How do you grip a protein surface where oily side chains lie right beside charged ones? A binder has to cover the nonpolar parts closely without stranding a charge or crowding its partner. That was the problem facing a nanobody designed against a helix-turn-helix domain-containing protein from Terrisporobacter. All the structures you will hear about, and every gain or loss in binding, came from computation, with no measurement behind them.

The target sequence was: MKNNLKALRSKFDFTQQDIADYIGISKTTYQYKEAGEKQFKVNEAKKISELFNMTIDDIFFGEQVIFK

The starting nanobody was: QVQLQESGGGLVQAGGSLRLSCKASGILVSRLLMTWYRQAPGKERELVALIVVGGDTWTVDSVKGRFTISRDNVQNTVYLEMNNLKPEDTAVYYCNAIDTSLGLDYWGQGTQVTVSS

The predicted pose of the binder on its target:
């Protein structure tokens, strides 16, 4: 399942390592989860929601976010 | 007009302390994701610390226990308290603010921190 996390991260110039460090997982594990090949744990999704001040639905289950 | 102005940098001996300030105008620090980054010469910029809108804080492992981010909503200022400084902390430190609702981010001009051995 695709999500908006890559777009959000890239828009605000966070690296994959930055987000991985923030939620406490390896960069490799983060890459699989961002690509939709593995699911984020509840606590990881909550931290990402807090980071971007957006709902889990908007980040992980919403329509594709397009920044202008 | 949005402006972020960092201050408080300088030259300090290893083991010393500094407090960096990021004074904001044109935005409220309480409503945005506020972040400190640093960049040493010849290296990529790295995330150091952040404070989310809800007030929770985070620091990268290399500075955990030594650096503390905080904000003062009345002064509209974000701080980075840096203790037990090491030569590898030498860098230009940048304040960043992110407005996810508008898709905008703002950067300060940076303040130099130099830690001598």
């Amino acid at each position: 399942m695709k999500n908006n996390l890559k777009a959000l991260r890239s828009k605000f110039d966070f690296t994959q390592q930055d987000i991985a460090d923030y939620i406490g997982i390896s960069k490799t594990t983060y890459q699989y989860k961002e690509a939709g090949e593995k699911q984020f744990k509840v606590n990881e999704a909550k931290k990402i929601s807090e980071l971007f001040n957006m709902t889990i639905d908007d980040i992980f289950f919403g329509e594709q976010v397009i920044f202008k | 007009q949005v402006q972020l102005q960092e201050s408080g940098g300088g030259l300090v001996q290893a083991g010393g302390s500094l407090r960096l300030s990021c004074k904001a105008s044109g935005i409220l620090v309480s409503r945005l994701l506020m972040t400190w980054y640093r960049q040493a010469p010849g290296k990529e910029r790295e995330l150091v610390a952040l404070i989310v809108v809800g007030g929770d804080t985070w620091t990268v492992d290399s500075v955990k226990g030594r650096f503390t981010i905080s904000r003062d909503n009345v002064q509209n200022t974000v701080y980075l308290e840096m203790n037990n400084l090491k030569p590898e902390d030498t860098a230009v430190y940048y304040c960043n603010a992110i407005d996810t609702s508008l898709g905008l981010d703002y950067w300060g001009q940076g303040t130099q921190v130099t830690v001598s051995s």

I number residues sequentially along each chain, not by an antibody scheme, and I say "target" whenever a residue is the target's. At the start, the binder's CDR1 and CDR2 loops lay over target Phe14, Tyr22 and Leu51, while CDR3 reached target Phe12 and Phe52. Each mutant was built on the best design so far, the incumbent, and compared with it.

We began with Gly54→Glu in CDR2, where the glycine had no lasting contact with the target. Predicted binding was weaker. The glutamate lay against target Glu50, and repulsion between the two acids probably outweighed the added contact.

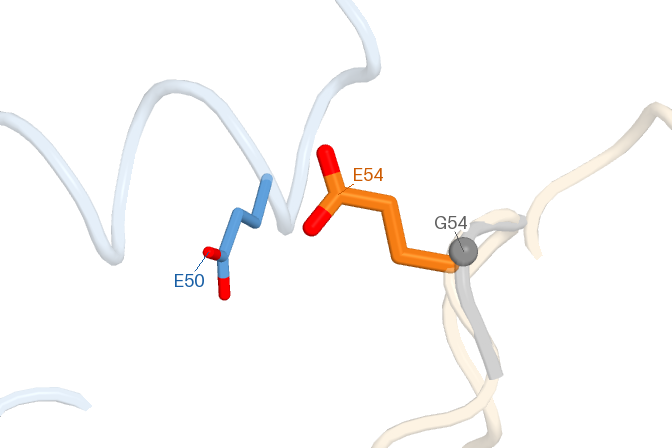
Gly54→Glu beside target Glu50, with the old side chain in gray, the new one in orange and target residues in blue, as in all the close-ups. Here and below, any dashes link polar atoms that lie close in one sampled model; only those that persist from model to model count as bonds in the text.

Next came Leu104→Ile in CDR3, at a residue that only grazed target Phe12. Predicted binding was essentially unchanged, and the starting design stayed. Isoleucine grazed the same ring, so this position seemed too peripheral for branching to matter.

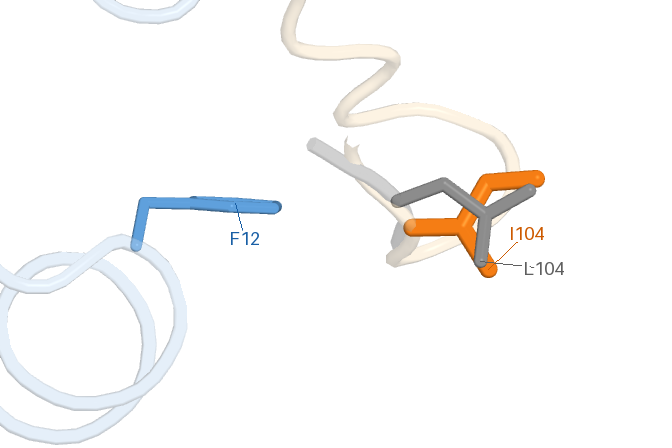
Leu104→Ile with target Phe12.

Asp56→Arg and Asp99→Thr were tried together. Asp56, in CDR2, sat near the like charge of target Glu50, and Asp99, in CDR3, brushed target Phe12. The pair made predicted binding far weaker. Reversing a repulsive charge sounds attractive, but the binder could no longer be placed on the target with confidence, leaving no contacts to tell us which substitution was responsible.

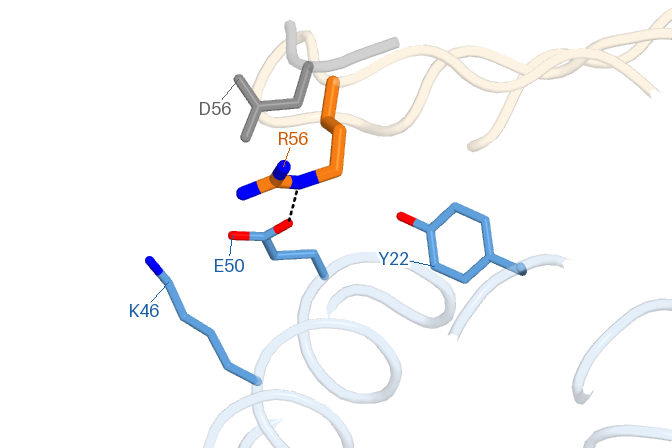
Asp56→Arg with target Tyr22, Lys46 and Glu50.

Leu33→Tyr altered a CDR1 residue that rested on target Phe14 and Leu51. Predicted binding fell sharply, and again no reliable arrangement of the complex emerged. A plausible reading is that this nonpolar spot had room for leucine but not for a rigid ring tipped with a hydroxyl.

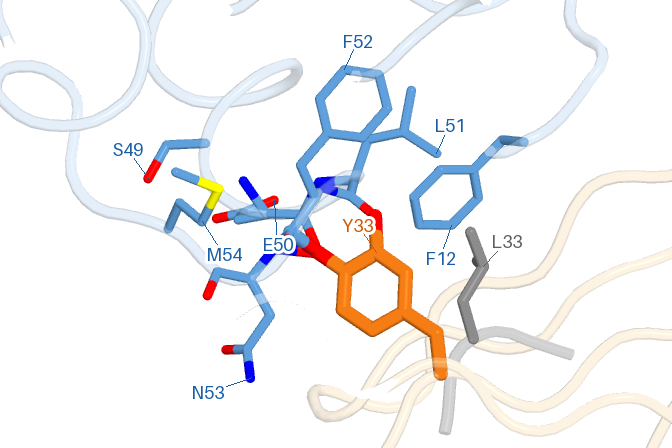
Leu33→Tyr with target Phe12 and the stretch from Ser49 to Met54.

Now take Asp56→Glu with Gly103→Leu. Asp56 was the acid near target Glu50, and Gly103, in CDR3, made a backbone hydrogen bond to target Lys11. This mutant had stronger predicted binding and became the incumbent, carrying both substitutions forward. Leu103 gave up the hydrogen bond and reached target Val65, while Glu56 had no persistent partner in this model. New nonpolar contact and eased repulsion could each have helped.

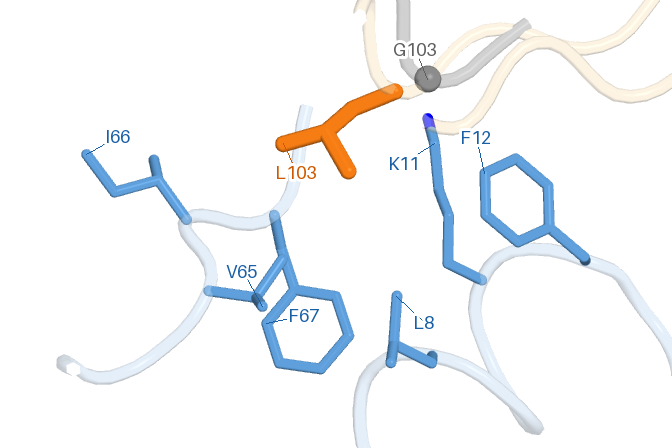
Gly103→Leu with target Leu8, Lys11, Phe12, Val65, Ile66 and Phe67.

Leu50→Tyr was then paired with Thr100→Trp. In the incumbent, Leu50 of CDR2 touched target Leu51, while Thr100 of CDR3 nestled against target Phe12, Phe52 and Met54 and hydrogen-bonded to the Phe52 backbone. Predicted binding was much weaker. Yet Tyr50 added target Phe14 and Tyr22, and Trp100 added target Leu8 and moved its hydrogen bond to the target's Leu51 backbone. Touching more did not mean fitting better, and I suspect at least one ring was forced into its place.

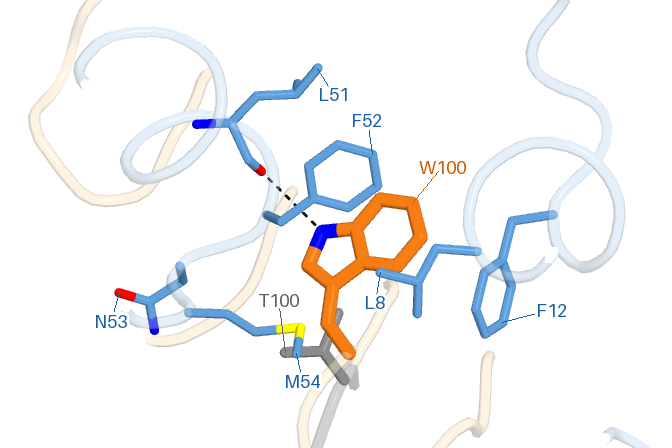
Thr100→Trp with target Leu8, Phe12, Leu51, Phe52, Asn53 and Met54.

Thr100→Ala changed that same threonine alone, with its nonpolar neighbors and its backbone hydrogen bond. Predicted binding strengthened, and Ala100 joined the incumbent. The hydrogen bond was gone, but alanine still met target Phe12, Phe52 and Met54. Elsewhere, framework Tyr37 shifted its hydrogen bond from the backbone of target Asp13 to that of Phe12, and Asp105 moved clear of target Asp13, although Asp61 approached target Asp21. A small nonpolar side chain perhaps let the loop settle more comfortably.

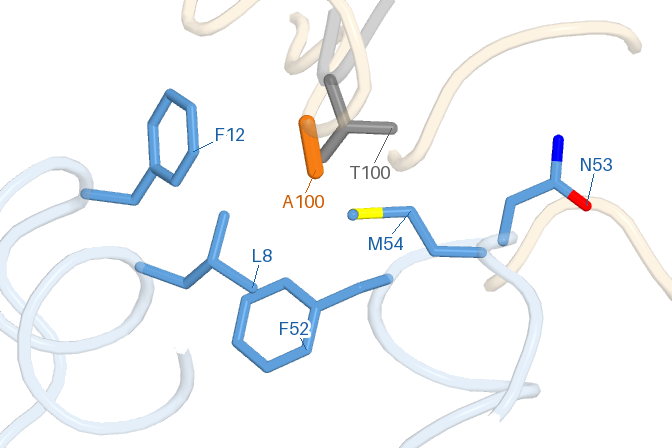
Thr100→Ala with target Leu8, Phe12, Phe52, Asn53 and Met54.

Another mutant combined Val53→Gly with Leu103→Val. Val53, in CDR2, leaned on target Asn53, and Leu103 now lay against target Ile66 and Phe67. The result was a large loss in predicted binding. Glycine held no regular contact, and Val103 touched target Lys11 instead of that nonpolar tail. Both shortenings gave up packing, so either could have been costly.

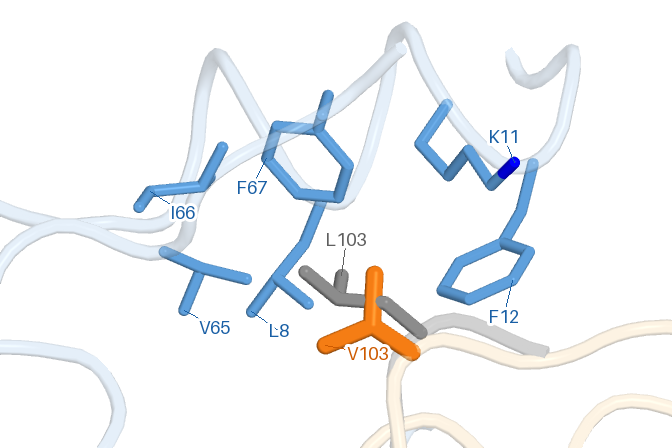
Leu103→Val with target Leu8, Lys11, Phe12, Val65, Ile66 and Phe67.

What about Ala100→Leu, at the alanine surrounded by target Phe12, Phe52 and Met54? Predicted binding became far weaker. Leucine met exactly the same partners, so its extra bulk bought nothing new. With only one substitution involved, this was good evidence that the space was tight.

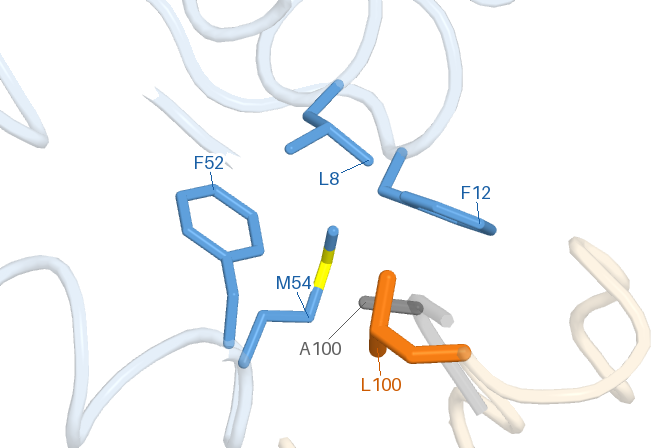
Ala100→Leu with target Leu8, Phe12, Phe52 and Met54.

Ala100→Met came with Leu102→Trp, changing the same alanine and a CDR3 leucine that had no regular partner. Once more, predicted binding dropped steeply. Methionine kept alanine's neighbors and tryptophan found none, while Tyr37 and Asp105 returned to their earlier relationships with target Asp13. Crowding at position 100 would fit, though the tryptophan may have contributed.

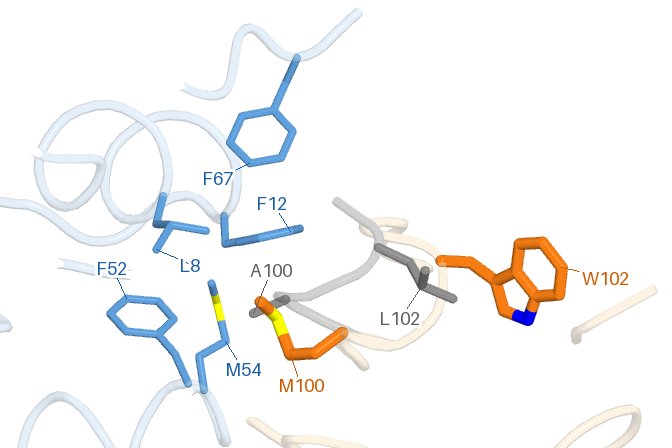
Ala100→Met and Leu102→Trp with target Leu8, Phe12, Phe52, Met54 and Phe67.

Leu102→Ile and Leu104→Met involved that unengaged leucine and the one skimming target Phe12. Predicted binding stayed about level, and the incumbent stood. Ile102 remained unengaged and Met104 skimmed the same ring, suggesting that these positions tolerated conservative swaps.

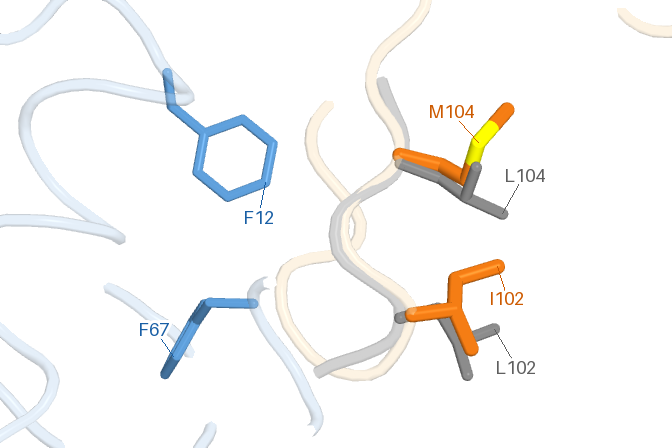
Leu104→Met and Leu102→Ile with target Phe12 and Phe67.

Back in CDR2, we had Leu50→Trp with Trp58→Phe. Leu50 touched target Leu51, and Trp58 lay on target Asp21 and Tyr22. Predicted binding was stronger, so both entered the incumbent. Trp50 spread across target Phe14, Asp18, Tyr22 and Leu51, and Phe58 kept its predecessor's partners while adding target Asp18. Thr35 also met target Phe14, and Glu56 met target Tyr22. The smaller ring at 58 may have made room for the larger at 50, but neither change was tested alone.

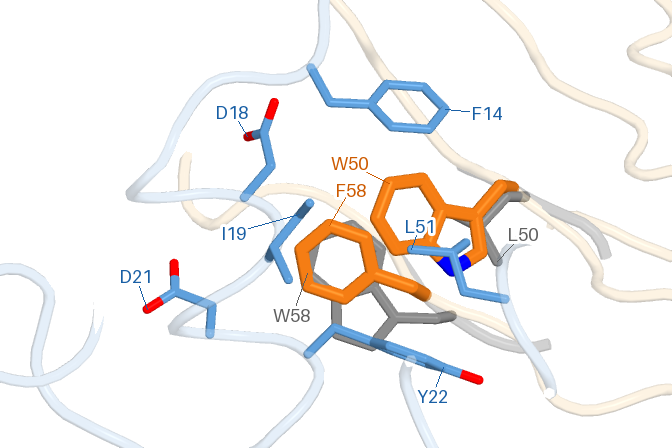
Leu50→Trp and Trp58→Phe with target Phe14, Asp18, Ile19, Asp21, Tyr22 and Leu51.

In CDR3, Ser101→Asp accompanied Asp105→Tyr. The serine rested on target Met54 and the aspartate on target Phe12. Together they weakened predicted binding. Tyr105 kept target Phe12 and added Lys11, but Asp101 lost the methionine and sat near target Asp58. That meeting of like charges was the likelier liability.

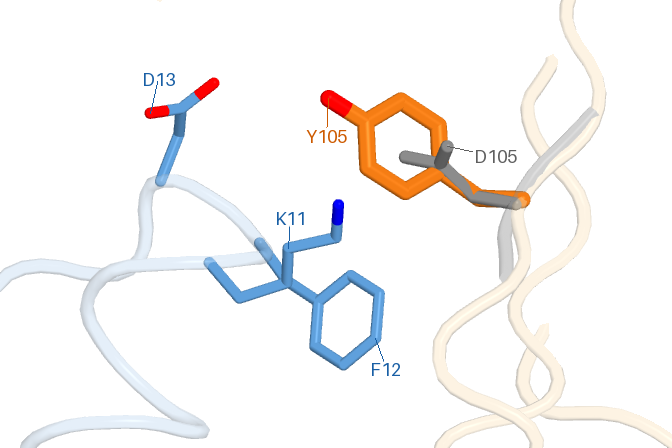
Asp105→Tyr with target Lys11, Phe12 and Asp13.

Then consider Phe58→Ile with Asp105→Asn. Phe58 covered target Asp18, Asp21 and Tyr22, and Asp105 touched target Phe12. Predicted binding was far weaker than the incumbent's. Ile58 retained only the tyrosine, whereas Asn105 kept its contact; Ser101 also left target Met54, and Asp61 neared target Asp21. Losing a broad, flat ring along that helix seemed the more probable cause.

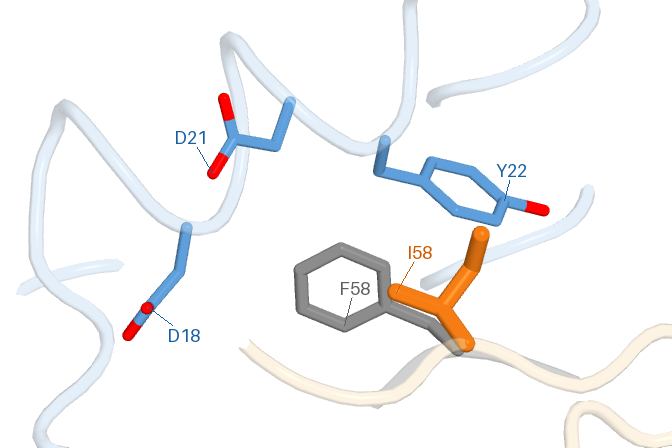
Phe58→Ile with target Asp18, Asp21 and Tyr22.

Arg31→Tyr and Val52→Tyr replaced a CDR1 arginine that scarcely reached target Asn53 and a CDR2 valine seated on target Leu51. This mutant's predicted binding was much weaker. Tyr31 stayed marginal, while Tyr52 added target Tyr22 and Glu50, hydrogen-bonding to the latter. But Glu56 lost its hydrogen bond and packing with target Tyr22, and Trp50 lost target Asp18. The ring at 52 may have gained its contacts by displacing its neighbors.

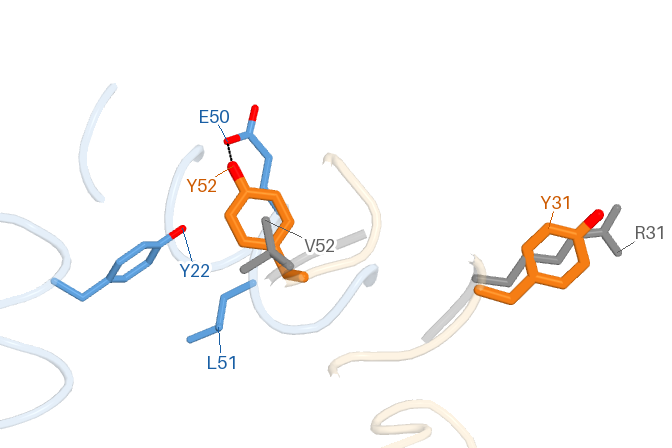
Val52→Tyr and Arg31→Tyr with target Tyr22, Glu50 and Leu51.

Trp50→Val was combined with Leu104→Thr. The tryptophan spanned target Phe14, Asp18, Tyr22 and Leu51, and the leucine lightly touched target Phe12. Predicted binding came out weaker. Val50 reached only target Phe14, and contacts made by Thr35, Phe58 and Ser101 slipped too, while Thr104 behaved much like leucine. Since position 104 had tolerated other swaps, the missing tryptophan was the more likely explanation.

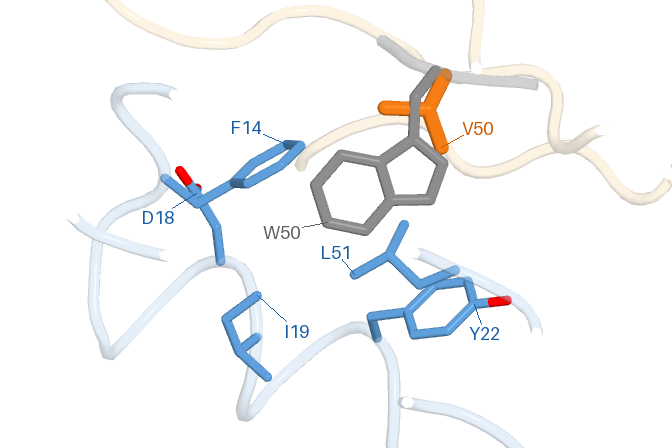
Trp50→Val with target Phe14, Asp18, Ile19, Tyr22 and Leu51.

The best design overall therefore carried Asp56→Glu, Gly103→Leu, Thr100→Ala, Leu50→Trp and Trp58→Phe. Its interface was modelled with confidence, and its predicted binding was far stronger than at the start.

Its sequence was: QVQLQESGGGLVQAGGSLRLSCKASGILVSRLLMTWYRQAPGKERELVAWIVVGGETFTVDSVKGRFTISRDNVQNTVYLEMNNLKPEDTAVYYCNAIDASLLLDYWGQGTQVTVSS

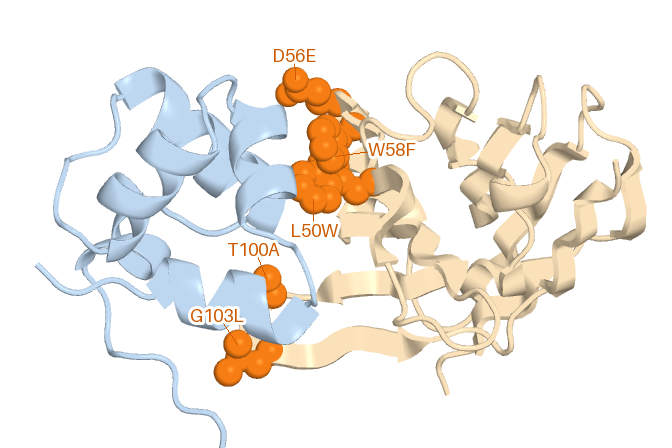
The whole final complex, with the target in pale blue, the binder in pale orange and side chains that differ from the start as orange spheres.

So what did this target want? The predictions favored nonpolar side chains sized to each spot. Over target Phe14, Tyr22 and Leu51, that meant Trp50 paired with Phe58, with the more compact Leu33 and Val52 beside them. Against target Phe12 and Phe52, it meant a tiny alanine at 100, supported by Ile98. Leu103 reached the target's tail, and Val53 rested on target Asn53, whereas positions 102 and 104 contributed little.

Polar contacts completed the modelled interface. Tyr37 hydrogen-bonded to the backbone of target Phe12, Arg45 formed a salt bridge with target Asp13, and Glu56 engaged target Tyr22 and Lys47 despite remaining near Glu50.

The predictions argued against bulk at 100, tyrosine at 33 and an acid at 54. Less certainly, because those substitutions came in pairs, they also disfavored tyrosine at 52, an acid at 101, and trimming 50, 53, 58 or 103 below their final size.